Biochemist: The target is phosphoserine phosphatase 1 from Vibrio: MKAERFTIIAIRHGETEWNRIGKAQNQLDSPLTMKGKRQMHNVGRYLATQKSLTLNTIYTSQLGRAISSAKTIARYLKVPVISQMELSEFDSEQQRRTMAIQWIQRVSRHHNNENPILLLGHGDWIKTLASLGTPKQIIETPNNGEILRIDIEV

The starting nanobody is: EVQLVESGGGLVQAGGSLRLSCAASGRTDGTFGMGWFRQAPGKERTFVARINLYDGSTYYADSVKGRFTISRDNAKNTVYLQMNSLKPEDTAIYYCAAGGGGYSESGYDYWGQGTQVTVSS

Here is the predicted structure of the unmutated complex.
Amino acid sequence: MKAERFTIIAIRHGETEWNRIGKAQNQLDSPLTMKGKRQMHNVGRYLATQKSLTLNTIYTSQLGRAISSAKTIARYLKVPVISQMELSEFDSEQQRRTMAIQWIQRVSRHHNNENPILLLGHGDWIKTLASLGTPKQIIETPNNGEILRIDIEV
Amino acid sequence: EVQLVESGGGLVQAGGSLRLSCAASGRTDGTFGMGWFRQAPGKERTFVARINLYDGSTYYADSVKGRFTISRDNAKNTVYLQMNSLKPEDTAIYYCAAGGGGYSESGYDYWGQGTQVTVSS
């Protein structure tokens, strides 16, 4: 059986008030700052100009900062936002790995491997996802509004 | 497909400055970052600096912070690396790269052929 490869374009949600002051949010939430909102508008505008990318859906977590960020980008791309529990912010690396593997398996069953998957999520979750990539990427937690491309082989 | 051509390398004395240029041509669609890596003799290629194409944010390796500045001229599709206060340890072949971004070579799909920078003491 031939190995399948697909690309995830991962975006960390925009800066929030608690990010700005260095306070952990976990399952709590705070609103996007003006900078955070601008970050999401910049991402949305940029992605809309990328004609080689066919982006059909934004997958995000159920946390407000992620949903708000995803909705901003969705306005530029004119695509639905789907929140999924696997993408939530988890405290342990092992939980994040388990959820990321489950999420990859679920979305890959219905994905055309020629089109990238667009994910708007949380910093540590994306760092974990990058470590599952092919090739593996060992990174620091991405900054708010940062885009990372991760190729996955299943 | 993106093609990258570096220029501006050369020989300079410690404490001096150089400005590297990387001209990008072809289809840049689907790239999120451009940056610089360097490879010293006998060493692995390492990250120097990047600029994110979607918002202009810049990132630097600790060894060059405060001395190097990356910038972009969107009109000319060119990225620059201003290197000040150069040290002999900065001697390397400098490569321009473009792709998905990040600090790892694996995040970049397109590479230039490199330009030599030599810093004499």
């Amino acid at each position: 059986m031939k190995a399948e490869r697909f690309t995830i374009i991962a975006i960390r949600h925009g800066e929030t008030e608690w990010n700005r002051i260095g306070k952990a949010q976990n399952q709590l939430d705070s609103p996007l700052t003006m900078k955070g909102k601008r970050q999401m508008h910049n991402v949305g505008r940029y992605l809309a100009t990328q004609k080689s990318l066919t982006l059909n859906t934004i997958y995000t977590s159920q946390l407000g900062r992620a949903i708000s960020s995803a909705k901003t980008i969705a306005r530029y791309l004119k695509v639905p936002v789907i929140s999924q529990m696997e993408l939530s912010e988890f405290d342990s690396e092992q939980q994040r790995r388990t959820m990321a593997i489950q999420w990859i398996q679920r979305v890959s069953r219905h994905h055309n491997n020629e089109n990238p998957i667009l994910l708007l999520g949380h910093g540590d979750w994306i760092k974990t996802l990058a470590s599952l990539g092919t090739p593996k990427q060992i990174i620091e937690t991405p900054n708010n509004g940062e885009i990372l491309r991760i190729d996955i082989e299943v | 497909e993106v093609q990258l051509v570096e220029s501006g390398g050369g020989l300079v004395q410690a404490g001096g400055s150089l400005r590297l240029s990387c001209a990008a041509s072809g289809r840049t669609d689907g790239t999120f970052g451009m940056g610089w890596f360097r490879q010293a003799p006998g060493k692995e290629r390492t990250f120097v600096a990047r600029i994110n194409l979607y918002d202009g944010s810049t990132y630097y390796a600790d060894s060059v912070k405060g001395r190097f500045t990356i910038s972009r001229d969107n009109a000319k599709n060119t990225v620059y690396l201003q290197m000040n206060s150069l040290k002999p340890e900065d001697t390397a072949i400098y490569y321009c790269a473009a792709g998905g971004g990040g600090y790892s070579e694996s995040g970049y799909d397109y590479w230039g052929q490199g330009t030599q920078v030599t810093v004499s003491s």

Structural biologist: All structures and binding outcomes here are computed, not measured.

Biochemist: Numbering each chain sequentially, what do the binder mutations D29S in CDR1 and N52Y in CDR2 do?

Structural biologist: This candidate is predicted to bind far worse. Serine keeps a hydrogen bond to target S52 but loses aspartate's packing and backbone bonds along that loop. Tyrosine bonds to target E146, perhaps displacing binder R50, whose salt bridge there disappears. Either mutation could be responsible.

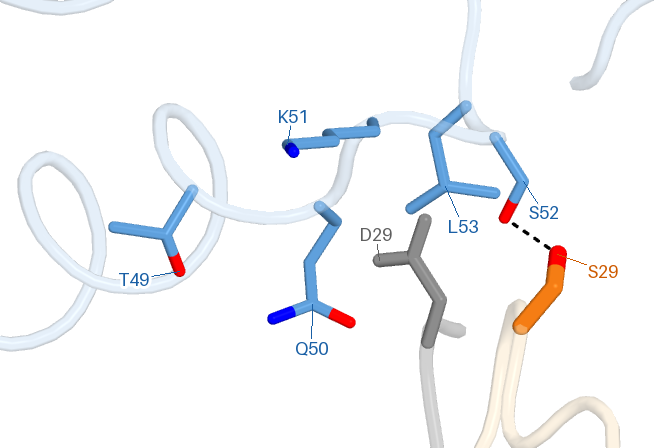
D29S beside target residues T49 to L53, with the old side chain gray, the new orange and the target blue. Only one of the repeated predictions is pictured each time, with dashes for its possible hydrogen bonds; the text follows the consensus of the predictions, so the two can differ.

Biochemist: What about D29Q, G30D and N52R together?

Structural biologist: They give a large predicted loss. Binder R52 forms a salt bridge with target E146, but Q29 holds less of the target's Q50–S52 loop, and position 30 loses its backbone bond to target Q50. The new contacts apparently fail to compensate.

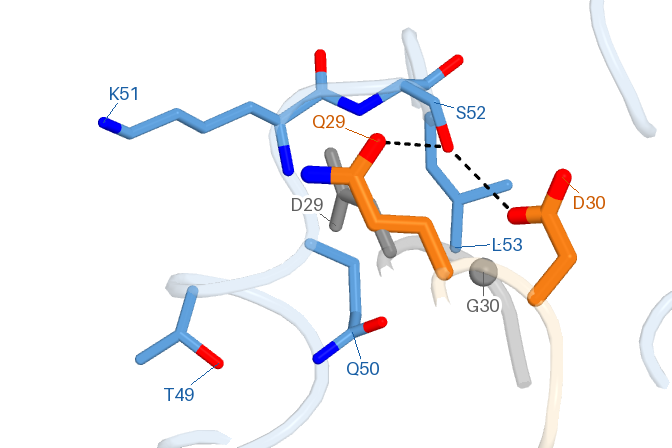
D29Q and G30D beside target residues T49 to L53.

Biochemist: And G100A, in CDR3?

Structural biologist: It is expected to be a weaker binder. Glycine only grazes the target's I147–R149 strand, while alanine rests against R149. A methyl group may hinder close approach, though the contacts don't establish that.

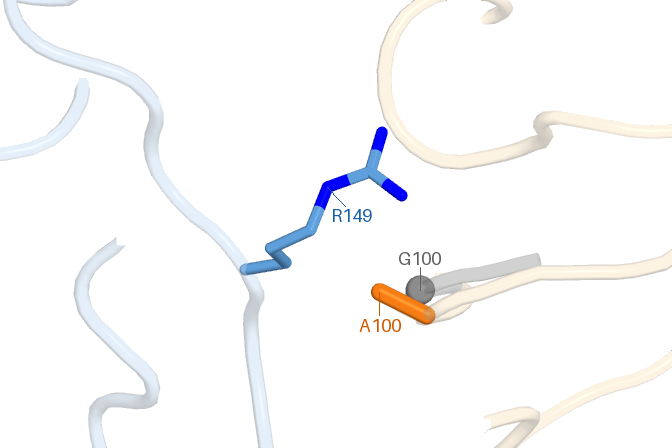
G100A beside target R149.

Biochemist: How does S106N, also in CDR3, fare?

Structural biologist: It is predicted to be advantageous and becomes the baseline, the design to beat. Serine hardly reaches the target's P135–Q137 loop. The longer asparagine lies against P135 and hydrogen-bonds to the K136 backbone, plausibly anchoring CDR3. Binder S104 also gains contact with target Q137.

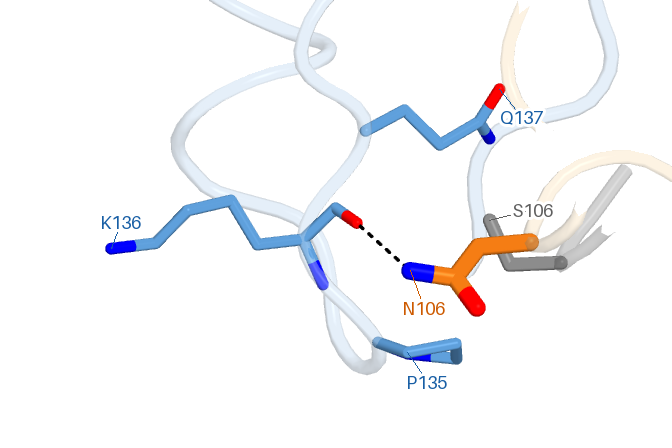
S106N beside target P135, K136 and Q137.

Biochemist: What happens with Y54F in CDR2?

Structural biologist: The predicted loss is large. Tyrosine sits against target Y46, E146 and I147 and bonds to the I147 backbone. Phenylalanine lacks the hydroxyl, which may matter for seating a ring here, but the candidate cannot be placed reliably, so its contacts are unknown.

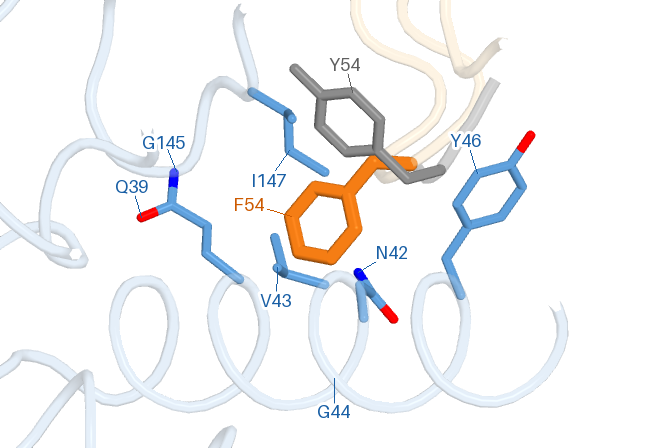
Y54F laid onto the earlier design's pose, near target N42, Y46 and I147.

Biochemist: And N52Q, in the same loop?

Structural biologist: It is inferior by the score. The longer amide trades a hydrogen bond with target E146 for one to the target's I147 backbone. Binder Y54 loses its own bond there, suggesting that the two compete.

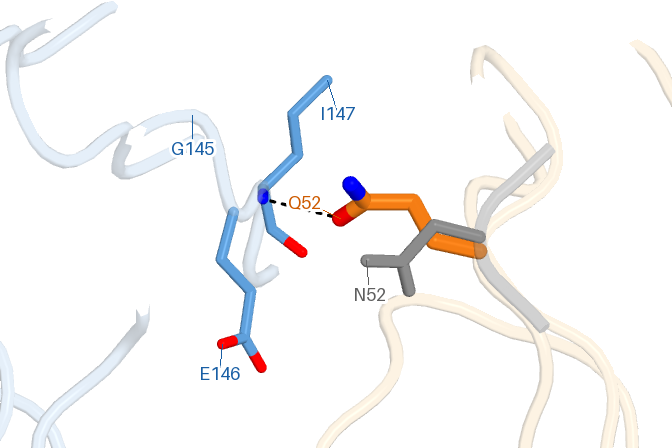
N52Q beside target G145, E146 and I147.

Biochemist: Suppose D29E is combined with G100D and Y103H in CDR3?

Structural biologist: That is expected to be a much weaker binder. D100 gains a backbone bond with target R149, but E29 loses the bond to the target's S52 side chain, and H103 gives up tyrosine's contact with target E140. Binder R50 also loses its salt bridge. The effects can't be separated.

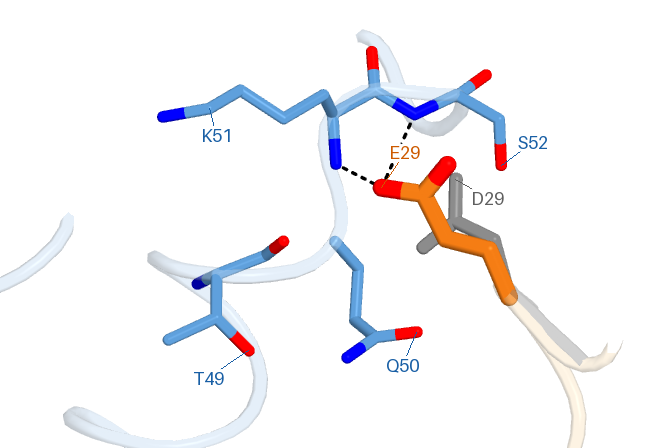
D29E beside target residues T49 to S52.

Biochemist: What about D29R and T31N in CDR1, with Y103S?

Structural biologist: This candidate is predicted to bind better, and all three mutations join the baseline. Arginine leaves the target's Q50–S52 loop for a hydrogen bond to T7 and a salt bridge with D151, despite lying against the like-charged R149. Binder N31 keeps the backbone bond to target Y46, while S103 loses target E140. The new charge pair may help, but no mutation is isolated.

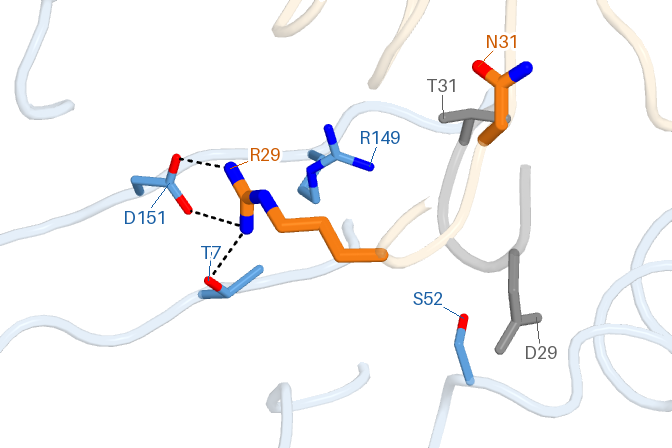
D29R and T31N, with the old binder laid onto the new pose, near target T7, S52, R149 and D151.

Biochemist: And N31I with L53P in CDR2?

Structural biologist: The pair is superior by the score and is carried forward. Both positions keep their contacts with target Y46. Elsewhere, binder G100 gains a backbone-to-backbone bond with target R149, and R29 meets target S52. Proline may stiffen CDR2 helpfully, though isoleucine could equally contribute.

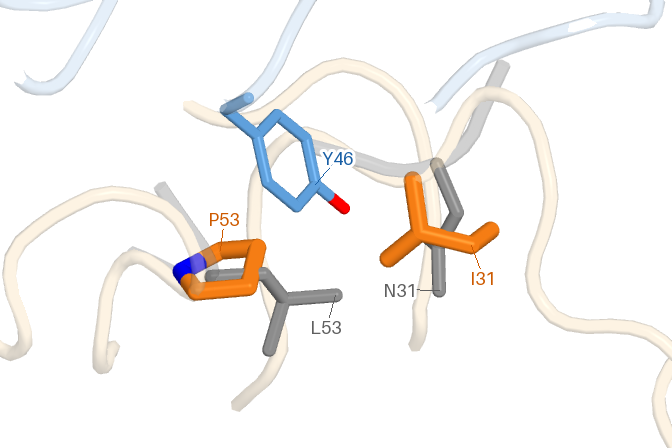
N31I and L53P beside target Y46.

Biochemist: How do P53W, G100A and N106G do together?

Structural biologist: They are predicted to be very damaging. No dependable pose emerges to explain why. They alter residues contacting target Y46, R149 and the P135–K136 loop, respectively, and G100A is already unfavorable alone in the starting design.

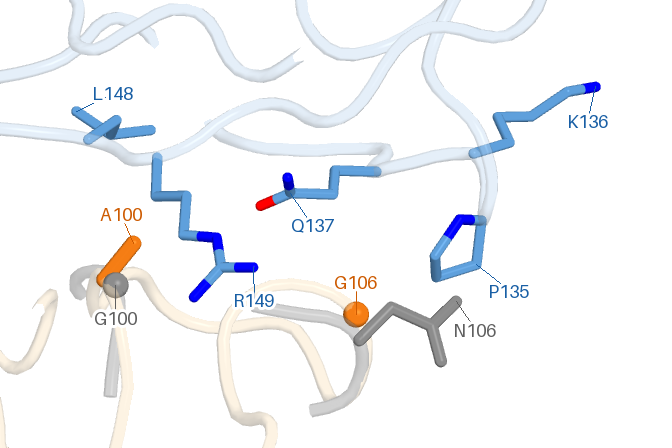
G100A and N106G beside target P135, K136, Q137, L148 and R149.

Biochemist: What if P53L restores leucine, alongside S104M in CDR3?

Structural biologist: The candidate is predicted to bind far worse. Leucine still touches target Y46, while position 104 shifts from target Q137 to I138. Binder N52 and G100 lose their bonds to target E146 and R149, so either larger side chain may be unsettling the fit.

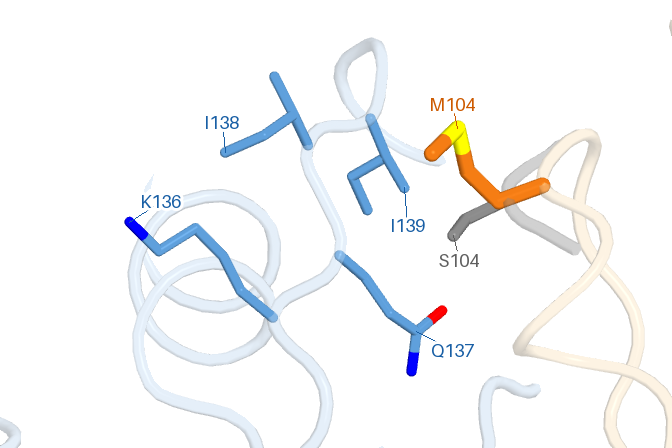
S104M beside target residues K136 to I139.

Biochemist: What does G101N do in CDR3?

Structural biologist: It brings a predicted loss. Glycine only brushes the target, whereas asparagine bonds to its I147 backbone and rests on L148. Those added contacts don't explain the result; perhaps the loop needs glycine's flexibility.

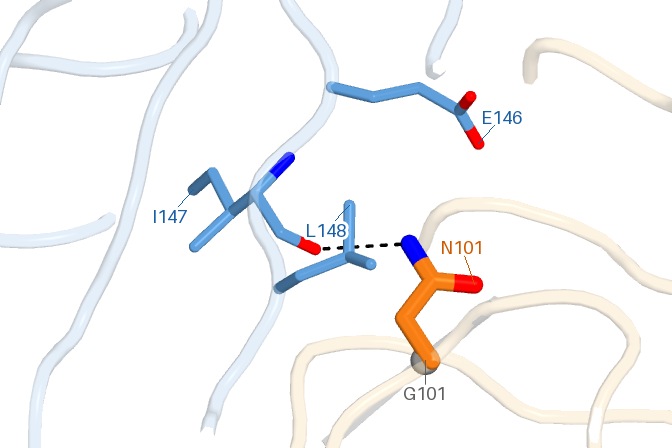
G101N beside target E146, I147 and L148.

Biochemist: And Y54T?

Structural biologist: It is predicted to be tolerated, about level with the baseline, which keeps tyrosine. Threonine nestles against target N42, V43, Y46 and I147 without the I147 backbone bond, while binder N52 switches from target E146 to the G145 backbone. Tyrosine's bond thus seems dispensable, and its absence alone cannot explain Y54F.

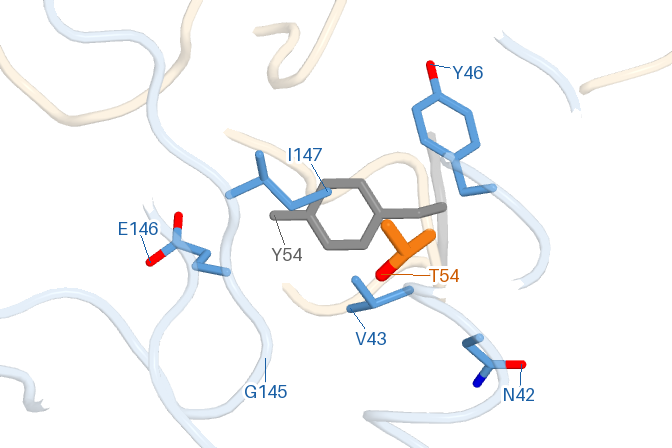
Y54T beside target N42, V43, Y46 and G145 to I147.

Biochemist: What about reversing a CDR2 charge with R50E?

Structural biologist: That is far inferior by the score. Arginine forms a salt bridge with target E146, which glutamate would presumably repel, although the candidate's placement is too uncertain to show it.

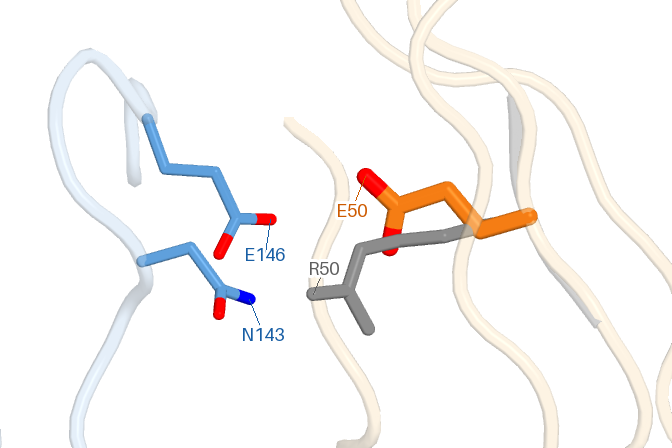
R50E laid onto the earlier design's pose, near target N143 and E146.

Biochemist: And G107N in CDR3?

Structural biologist: It is predicted to bind worse. Both residues merely skim target Q137 and R149, with asparagine also near L148, so the contacts offer no clear cause.

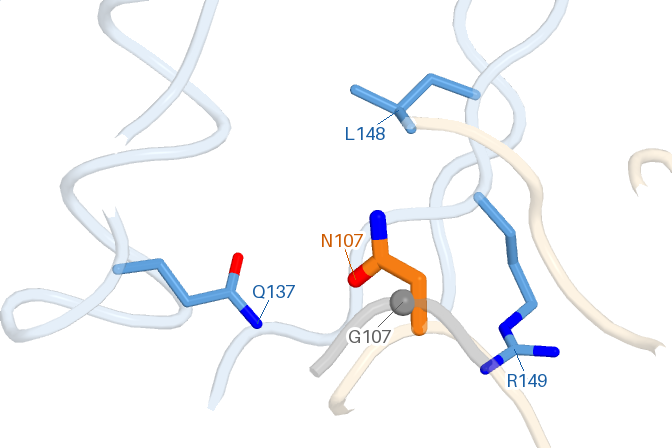
G107N beside target Q137, L148 and R149.

Biochemist: Which design comes out best overall?

Structural biologist: The one carrying D29R, T31I, L53P, Y103S and S106N. It is expected to be a much stronger binder than the start, with a confidently modelled interface: EVQLVESGGGLVQAGGSLRLSCAASGRTRGIFGMGWFRQAPGKERTFVARINPYDGSTYYADSVKGRFTISRDNAKNTVYLQMNSLKPEDTAIYYCAAGGGGSSENGYDYWGQGTQVTVSS

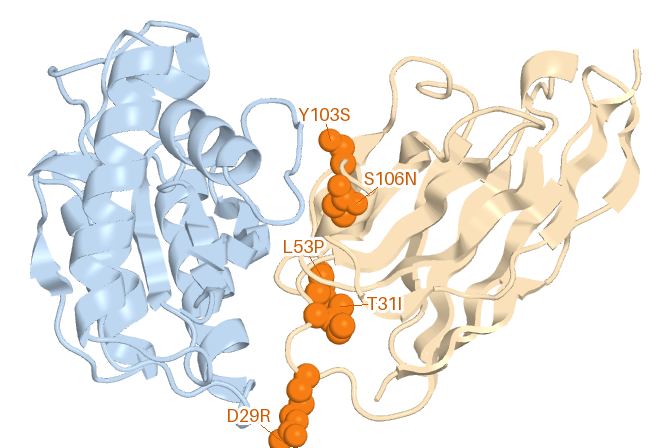
The final complex, with the target pale blue, the binder pale orange and side chains that differ from the start as orange spheres.

Biochemist: So what does this target want from a binder?

Structural biologist: The predictions favor a hydrophobic center, with binder F32, P53 and Y54 gathered around target Y46, and F32 and Y54 also covering I147. Threonine can serve at 54. Salt bridges flank this center, from binder R50 to target E146 and from binder D109 to target R149.

They also favor asparagine at binder positions 52 and 106, bonding to target E146 and the K136 backbone. Binder G30, I31 and G100 bond through their own backbones. Arginine at 29, finally resting on target S52, is supported only in combination with other mutations.

The changes to avoid are a negative charge at 50, glutamine at 52, phenylalanine at 54, and added side chains at the CDR3 glycines 100, 101 and 107, even where they appear to add contacts.